# Tuning an antibody against a YlxP-like protein, swap by swap

The target, a YlxP-like protein from Bacillales: MIVYAEVEFIISDSHSLKEKRAVLQRMITRTKQKFNVSVAEIDHQNVWQRTRIALVCVSSSKMSAEREINHALHFLKSNPSWEQLEVWTDYL

The starting antibody Fv: VH: QVQLVQSGAEVKKPGASVKVSCKGSGYTFTEYVIHWVRQAPGQRLEWIGEIYPEFGSARYNQKFKGRVTLTVDISASTAYMELSSLRSEDTAVYYCARSDDDYTPGGIWGQGTLVTVSS VL: DVVMTQSPLSLPVTPGEPASISCRSSQSLSKSEIFTYLNWYLQKPGQSPQLLIYGAYFRDSGVPDRFSGSGSGTDFTLKISRVEAEDVGVYYCMQDLQPPYTFGQGTKVEIK

In silico complex, binder last:
Amino acid sequence: MIVYAEVEFIISDSHSLKEKRAVLQRMITRTKQKFNVSVAEIDHQNVWQRTRIALVCVSSSKMSAEREINHALHFLKSNPSWEQLEVWTDYL
Amino acid sequence: QVQLVQSGAEVKKPGASVKVSCKGSGYTFTEYVIHWVRQAPGQRLEWIGEIYPEFGSARYNQKFKGRVTLTVDISASTAYMELSSLRSEDTAVYYCARSDDDYTPGGIWGQGTLVTVSS
Amino acid sequence: DVVMTQSPLSLPVTPGEPASISCRSSQSLSKSEIFTYLNWYLQKPGQSPQLLIYGAYFRDSGVPDRFSGSGSGTDFTLKISRVEAEDVGVYYCMQDLQPPYTFGQGTKVEIK
Repeated sequence: MIVYAEVEFIISDSHSLKEKRAVLQRMITRTKQKFNVSVAEIDHQNVWQRTRIALVCVSSSKMSAEREINHALHFLKSNPSWEQLEVWTDYL
Repeated sequence: QVQLVQSGAEVKKPGASVKVSCKGSGYTFTEYVIHWVRQAPGQRLEWIGEIYPEFGSARYNQKFKGRVTLTVDISASTAYMELSSLRSEDTAVYYCARSDDDYTPGGIWGQGTLVTVSS
Repeated sequence: DVVMTQSPLSLPVTPGEPASISCRSSQSLSKSEIFTYLNWYLQKPGQSPQLLIYGAYFRDSGVPDRFSGSGSGTDFTLKISRVEAEDVGVYYCMQDLQPPYTFGQGTKVEIK
């Protein structure tokens, strides 16, 4: 089973592209370290206050893949430096 | 082994300020958001705000904006909540709480700190 | 603010019997088909709250499988398949979709 998610954030405290990328890179790196997911920014790479992140998890069970993506999404959302806008999910 | 240990009970007069500490141990302090929640006697839990130690960024319940300040001391692995201009209705147990390994707020809680505001 | 409403507010139970607690939110807590920002906590007498269920369905680590969560959108249920004496306390639902994060009124579960 493959679960795919996309999530958008607004980074309201960003004052430069460098500042945005520092927050984003740290959160992506920690997500890869903590969870069995592949994760990357897929849109808004050159926008200071916005990012779109994609995540994917593969598991032998639907519940395990859903749980792992749920953990990763909750971790990403937990950061007060940004505000979640959209979440979109699918099974592949 | 993961623990949040809070400072002791406080008695304050209206108009004063209180600063409650929350020391984390058994984990990497900077990796988790710390939430602050209070519970007045016989009342529901009420979220005050959150702080992410890695960036020092905080978010507040607007009900408390202007009166509450959340800070951290990373070298001491300690979070602080300061509430100013105290009123009798601020009498409550104040909790700090950290996400669990599932990254949901309030997986690990401090023991609570009773703050009594008496005239 | 998202308003969270629980029922019943008091729930006397006999050990070994099932229990069910309802929680409603003033707006949908489901951002997608899979992910719902609804959590359940238990506060045992004289203790700090403890997390039971997150994402409406998932048990936190160490939580017995007699606890289960269900629901979507605005309507959610916590079930205890067989109540034990250690399950007494006040149960709270909580939304973590958007700040300020808000809790229900609580449901006091007691052995009768």

The site is mostly helical, with a strand surface on one side. The light chain covers the target's strand residues Val87, Thr89 and Tyr91 and the helix from Met63 to Lys77. The heavy chain meets that helix too, along with the target's Pro80 loop and a basic patch of Arg26, Arg30 and Lys34.

Every structure and outcome here is computed, and none is measured. Numbering runs sequentially along each chain rather than following an antibody scheme. Each mutant is built on the best design so far, the incumbent, and compared with it.

## Mutant 1

Problem: What do light-chain Ser32Asn and Glu33His do to the interaction with the target?

Solution: They are predicted to loosen it greatly. In the incumbent, light-chain Ser32 hydrogen-bonds to target Thr89, while its neighbour Glu33 only grazes the surface. A longer asparagine may not fit where serine does, but the mutant has no reliable pose and neither swap can be singled out.

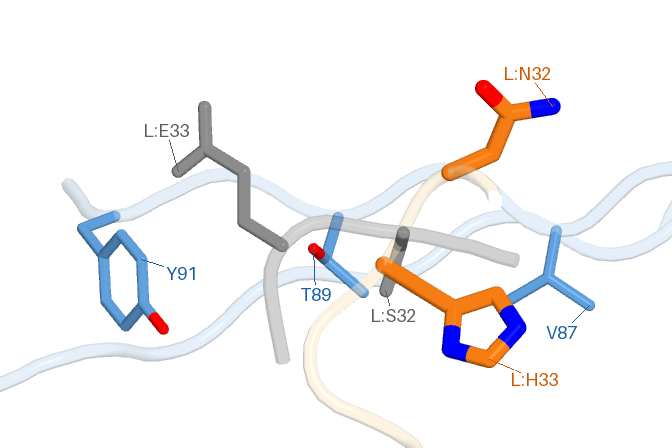
Light-chain Ser32Asn and Glu33His near target Val87, Thr89 and Tyr91, with old side chains gray, new ones orange and target residues blue. Dashes in these pictures mark polar contacts in a single prediction; the text follows the consensus of the predictions, so the two can differ.

## Mutant 2

Problem: Do heavy-chain Glu50Val and light-chain Ile34Tyr weaken or strengthen binding?

Solution: They sharply weaken predicted binding. Heavy-chain Glu50 originally rests against target Pro80, and light-chain Ile34 against target Glu66, Thr89 and Tyr91. One swap removes a charge and the other adds bulk, but with no trustworthy pose the cause stays open.

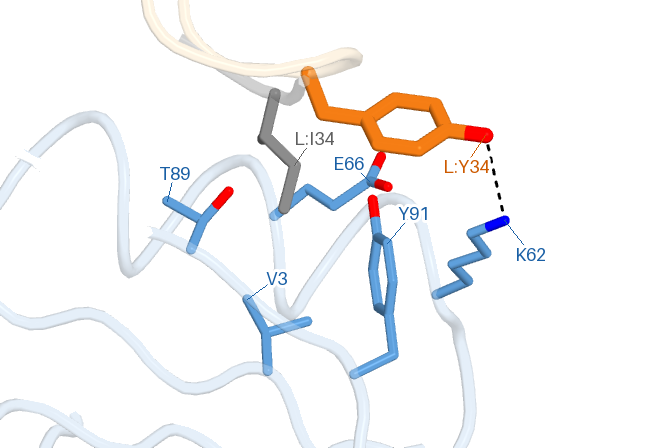
Light-chain Ile34Tyr beside target Glu66, Thr89 and Tyr91.

## Mutant 3

Problem: If we make heavy-chain Ser57Ala and light-chain Glu33Asn, do we lose affinity?

Solution: No, predicted affinity is kept, and a tie leaves the incumbent in place. Heavy-chain position 57 trades its hydrogen bond to target Ser81 for packing against Pro80 and Ser81. Light-chain Asn33 gains a hydrogen bond to target Thr89, so the changes may offset each other or simply matter little.

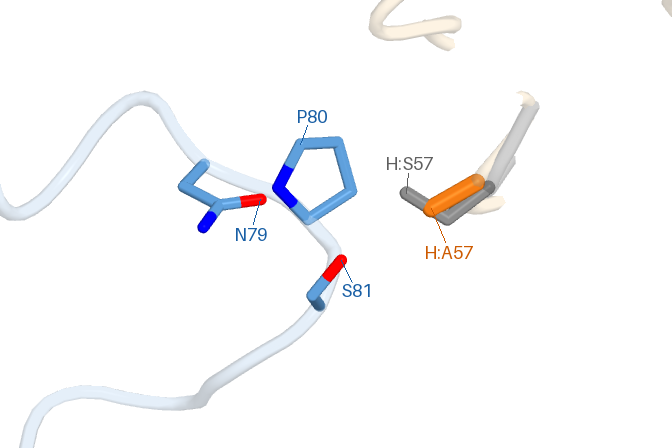
Heavy-chain Ser57Ala beside target Asn79, Pro80 and Ser81.

## Mutant 4

Problem: We need a binder at least as good as the incumbent. Does light-chain Ile34Asn with Phe58Tyr clear that bar?

Solution: No, it is predicted to fall short. Before the swaps, light-chain Ile34 covers target Thr89 and Tyr91, and light-chain Phe58 lies along target Met63, Glu66, Arg67 and Asn70. Both replacements add polarity that may not suit such packing sites, though the new pose is too uncertain to tell.

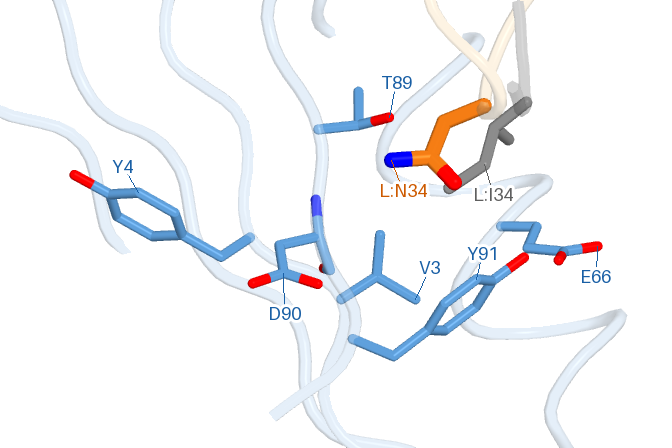
Light-chain Ile34Asn, laid onto the earlier design's pose, near target Glu66, Thr89 and Tyr91.

## Mutant 5

Problem: What does heavy-chain Asp102Gly do to the interaction?

Solution: It tightens the modelled interaction greatly, and this mutant becomes the incumbent. The aspartate presses on target His71, whereas glycine only brushes His71, His74 and Phe75. Elsewhere, light-chain Phe35 reaches target Ala5, and light-chain Tyr101 loses its hydrogen bond to target Lys77. Glycine plausibly relieves crowding or lets the loop bend more comfortably.

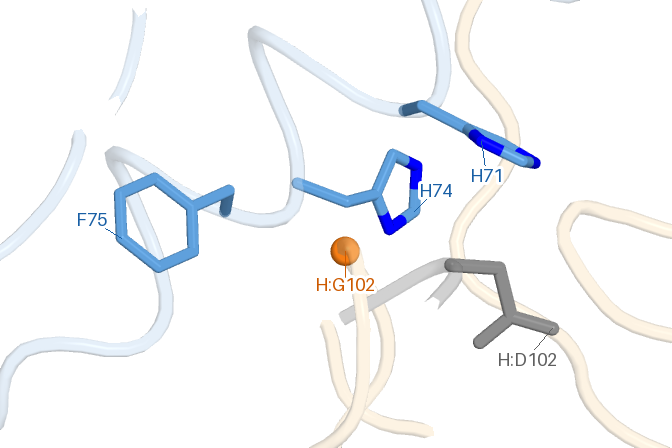
Heavy-chain Asp102Gly, with the old binder laid onto the new pose, near target His71, His74 and Phe75.

## Mutant 6

Problem: Do light-chain Glu33Asn and Phe35Tyr weaken or strengthen binding?

Solution: Neither; predicted binding is steady. Light-chain Phe35 sits in a largely hydrophobic target patch that includes Ala5, Ile69, Leu73 and Val87. Tyrosine gives up those contacts and hydrogen-bonds to target His74, while the asparagine bonds to target Thr89. Polar contacts seem to compensate for lost packing.

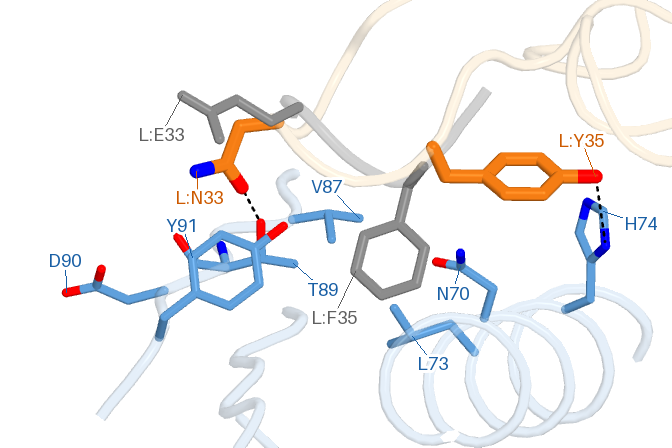
Light-chain Phe35Tyr and Glu33Asn near target Asn70, His74 and Thr89.

## Mutant 7

Problem: If we make heavy-chain Arg59Gln, do we lose affinity?

Solution: Yes, predicted affinity falls. Arginine lies against target Pro80 and hydrogen-bonds to the backbone of Trp82. Glutamine hardly reaches the proline and loses the bond, suggesting that this loop needs a long hydrogen-bond donor.

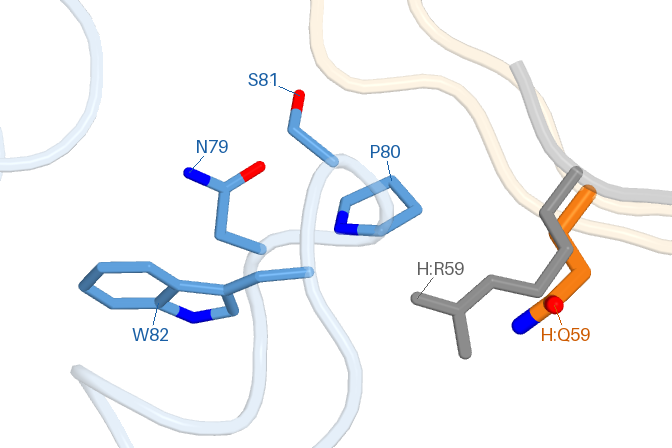
Heavy-chain Arg59Gln beside target Pro80 and Trp82.

## Mutant 8

Problem: Is light-chain Lys31Ala with Phe35Tyr at least as good as the incumbent?

Solution: No, it is predicted to fall far short. Alanine touches target Val87 just as lysine does, and tyrosine trades target Ala5, Ile69 and Thr89 for hydrogen bonds to His74. These contacts do not explain so large a drop. Since mutant 6 tolerates the tyrosine, suspicion falls on losing the lysine's length or charge.

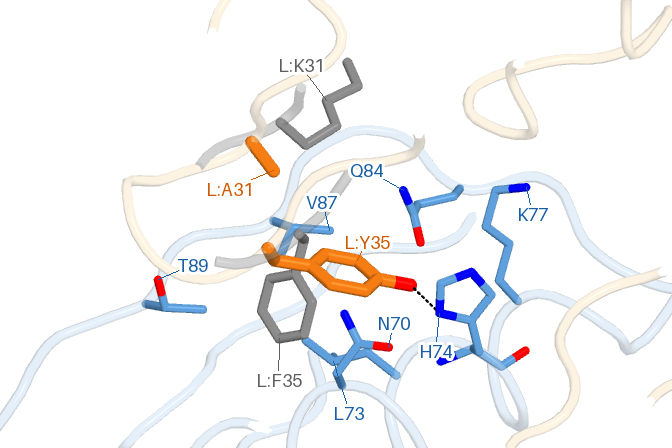
Light-chain Phe35Tyr and Lys31Ala near target Leu73, His74 and Val87.

## Mutant 9

Problem: What does heavy-chain Gly102Gln do to the interaction?

Solution: It loosens the predicted interaction greatly. Glutamine presses on target His71, as the original aspartate does. Both a neutral and an acidic side chain fare much worse than glycine, which points to space or backbone shape more than charge.

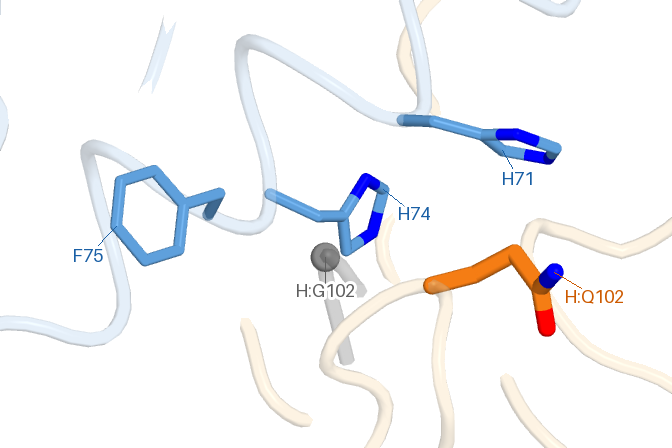
Heavy-chain Gly102Gln beside target His71, His74 and Phe75.

## Mutant 10

Problem: Does light-chain Ile34Trp weaken or strengthen binding?

Solution: Neither; computed binding holds steady. Tryptophan keeps isoleucine's packing partners, adds target Val3 and Ile69, and hydrogen-bonds to Tyr91. However, the backbone bond to target Asn70 goes, and light-chain Phe35 loses target Ala5 and Ile69. The larger ring appears to gain ground at its neighbour's expense.

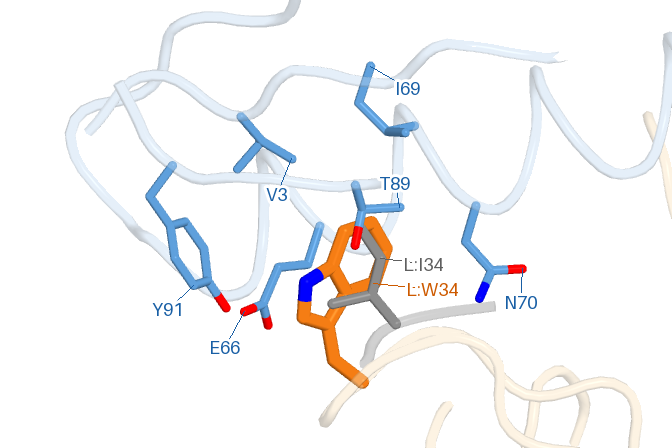
Light-chain Ile34Trp among target Val3, Glu66, Ile69 and Tyr91.

## Mutant 11

Problem: If we make heavy-chain Ser99Gln and light-chain Tyr101Arg, do we lose affinity?

Solution: No, we gain predicted affinity, and both swaps join heavy-chain Gly102 in the incumbent. The serine has no lasting target contact, but the longer glutamine hydrogen-bonds to target Ser78. The arginine replaces a glancing contact with a positive charge near target Lys77, normally an unfavourable pairing. The new bond may outweigh that repulsion, though neither swap is tested alone.

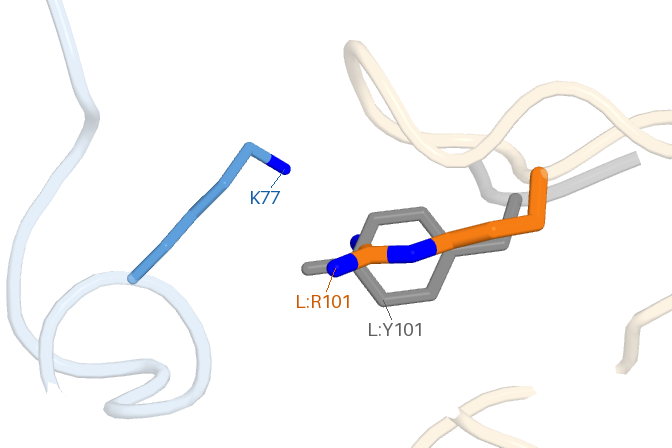
Light-chain Tyr101Arg beside target Lys77.

## Mutant 12

Problem: Does heavy-chain Ser57Ala with light-chain Phe35Tyr meet the incumbent's standard?

Solution: Yes, it is predicted to match it, without replacing it. Alanine gives up the hydrogen bond to target Ser81 and leans on Pro80. Tyrosine again leaves target Ala5 and Ile69, bonding to the backbone of His74. The exchanges appear roughly even.

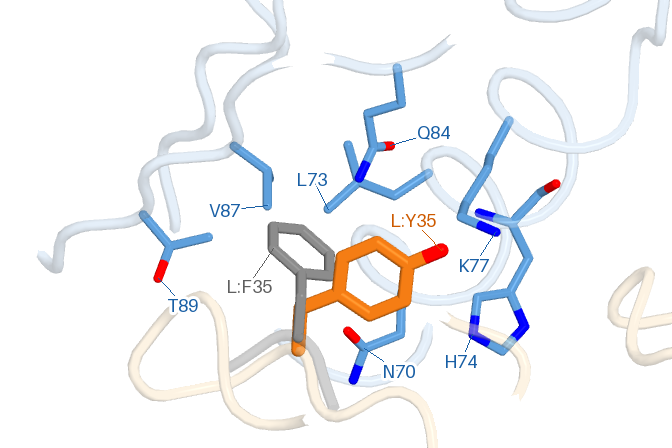
Light-chain Phe35Tyr near target Asn70, Leu73, His74 and Val87.

## Mutant 13

Problem: What do heavy-chain Phe55Ser and light-chain Phe58Tyr do to the interaction?

Solution: Nothing notable; the modelled interaction holds. Serine loses the ring's contacts with target Arg26 and Met27. Tyrosine only skims target Glu66 and Asn70, where phenylalanine lies snugly along the helix. The contacts do not explain the tie, unless both rings contribute less than their packing suggests.

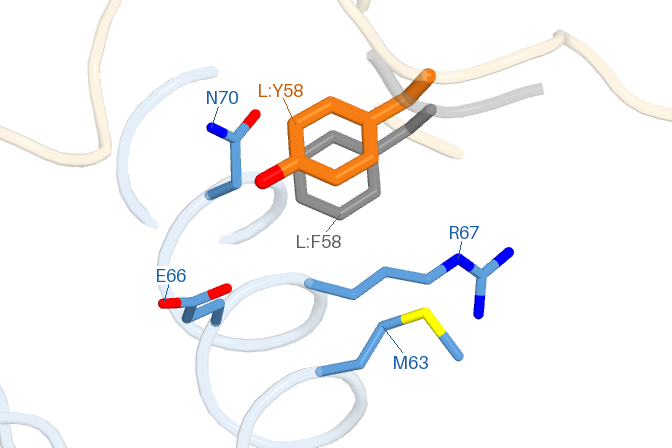
Light-chain Phe58Tyr beside target Met63, Glu66, Arg67 and Asn70.

## Mutant 14

Problem: Does light-chain Asp96Gln weaken or strengthen binding?

Solution: It weakens predicted binding. The aspartate hydrogen-bonds through its backbone to target Lys77, which glutamine scarcely contacts. The negative charge may help hold that lysine in place, especially with light-chain Arg101 nearby.

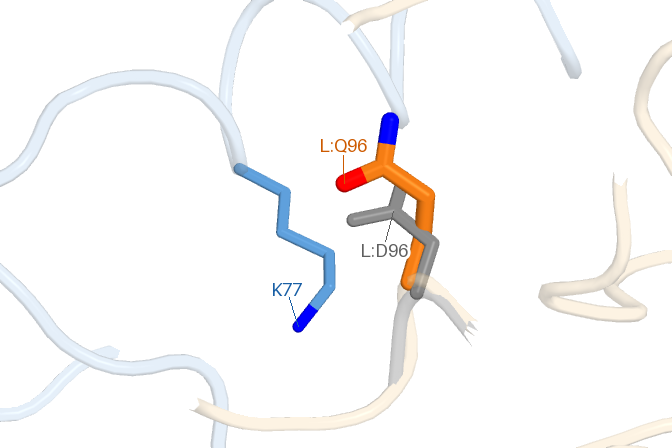
Light-chain Asp96Gln beside target Lys77.

## Mutant 15

Problem: If we make heavy-chain Phe55Tyr and Gln99Gly, do we lose affinity?

Solution: Yes, predicted affinity falls steeply. The ring moves from target Arg26 and Met27 to Val23, and glycine loses the bond to target Ser78. Heavy-chain Val33 also leaves that serine, and heavy-chain Tyr103 loses its bond to target Lys34. This fits a useful role for the glutamine, but the new tyrosine could share the blame.

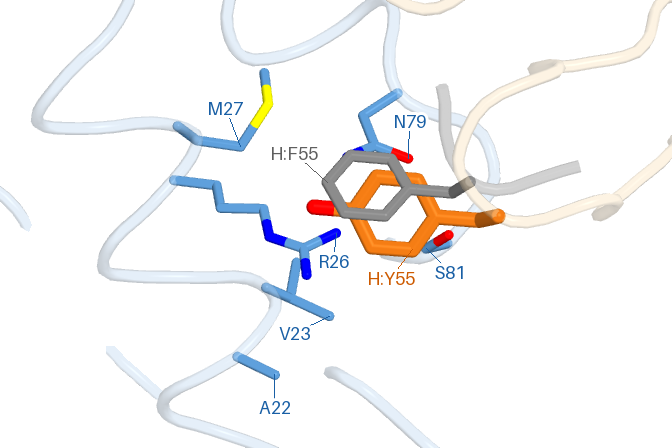
Heavy-chain Phe55Tyr near target Val23, Arg26 and Met27.

## Mutant 16

Problem: Does heavy-chain Ser57His with light-chain Ile34Asn clear the incumbent's bar?

Solution: No, it is expected to fall short. Histidine preserves the hydrogen bond to target Ser81. Asparagine bonds to target Glu66 and Tyr91 but surrenders isoleucine's packing against Thr89 and Tyr91, and light-chain Ser32 loses its bond to target Thr89. Together with mutant 4, this hints that light-chain position 34 prefers hydrophobic bulk, though neither isolates the swap.

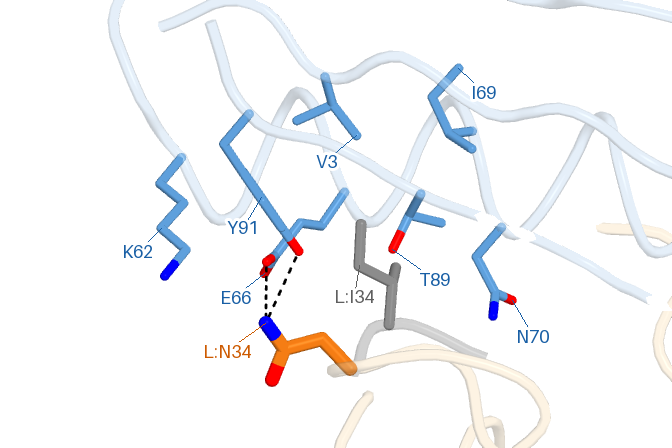
Light-chain Ile34Asn among target Glu66, Thr89 and Tyr91.

## Mutant 17

Problem: What does light-chain Phe35Tyr alone do to the interaction?

Solution: Nothing notable; the predicted interaction holds. Tyrosine abandons most of the hydrophobic patch, rests on target Leu73 and His74, and hydrogen-bonds to the Leu73 backbone. Its neutrality strengthens the case against light-chain Lys31Ala in mutant 8, although that mutant comes from an earlier incumbent.

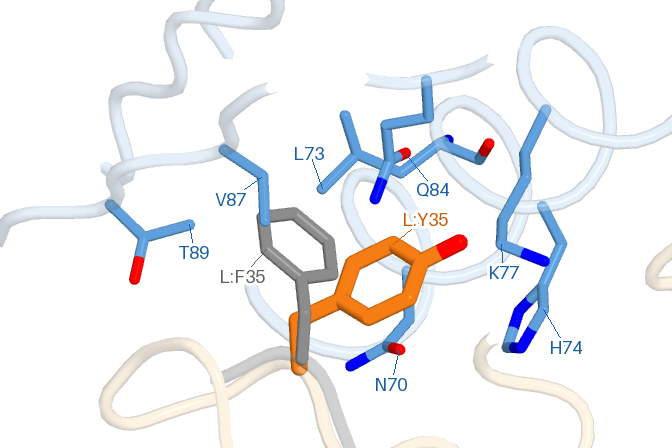
Light-chain Phe35Tyr beside target Leu73 and His74.

## The final design

Mutant 11 is the overall best, with predicted binding far better than the start. It carries heavy-chain Asp102Gly and Ser99Gln and light-chain Tyr101Arg.

Its sequence: VH: QVQLVQSGAEVKKPGASVKVSCKGSGYTFTEYVIHWVRQAPGQRLEWIGEIYPEFGSARYNQKFKGRVTLTVDISASTAYMELSSLRSEDTAVYYCARQDDGYTPGGIWGQGTLVTVSS VL: DVVMTQSPLSLPVTPGEPASISCRSSQSLSKSEIFTYLNWYLQKPGQSPQLLIYGAYFRDSGVPDRFSGSGSGTDFTLKISRVEAEDVGVYYCMQDLQPPRTFGQGTKVEIK

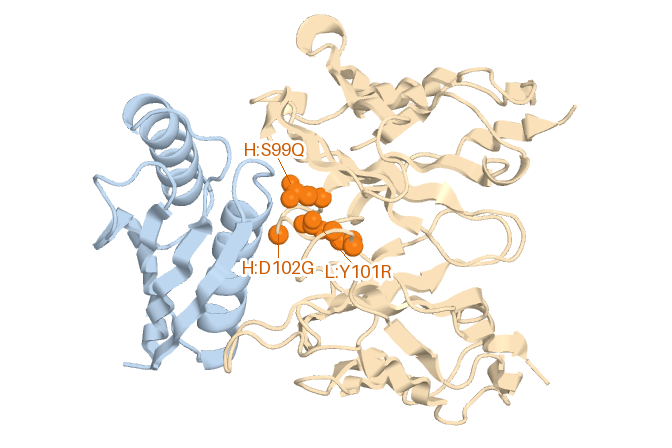
The whole final complex, with the target pale blue, the binder pale orange and side chains that differ from the start as orange spheres.

## What this target wants

The predictions most clearly favor glycine at heavy-chain 102, facing target His71. They also favor a long arginine at heavy-chain 59 to reach the backbone of the target's Pro80 loop, and an acidic light-chain Asp96 by target Lys77. Heavy-chain Gln99, bonding to target Ser78, is favored in combination with light-chain Arg101.

Over the target's strands, the predictions accept isoleucine or tryptophan at light-chain 34 and phenylalanine or tyrosine at light-chain 35. Paired swaps suggest, less firmly, keeping light-chain Lys31 and Ser32. There is some freedom elsewhere, with serine tolerated at heavy-chain 55, alanine at heavy-chain 57 and tyrosine at light-chain 58.

The predictions disfavor aspartate or glutamine at heavy-chain 102, glutamine at heavy-chain 59 or light-chain 96, and probably a small polar residue at light-chain 34.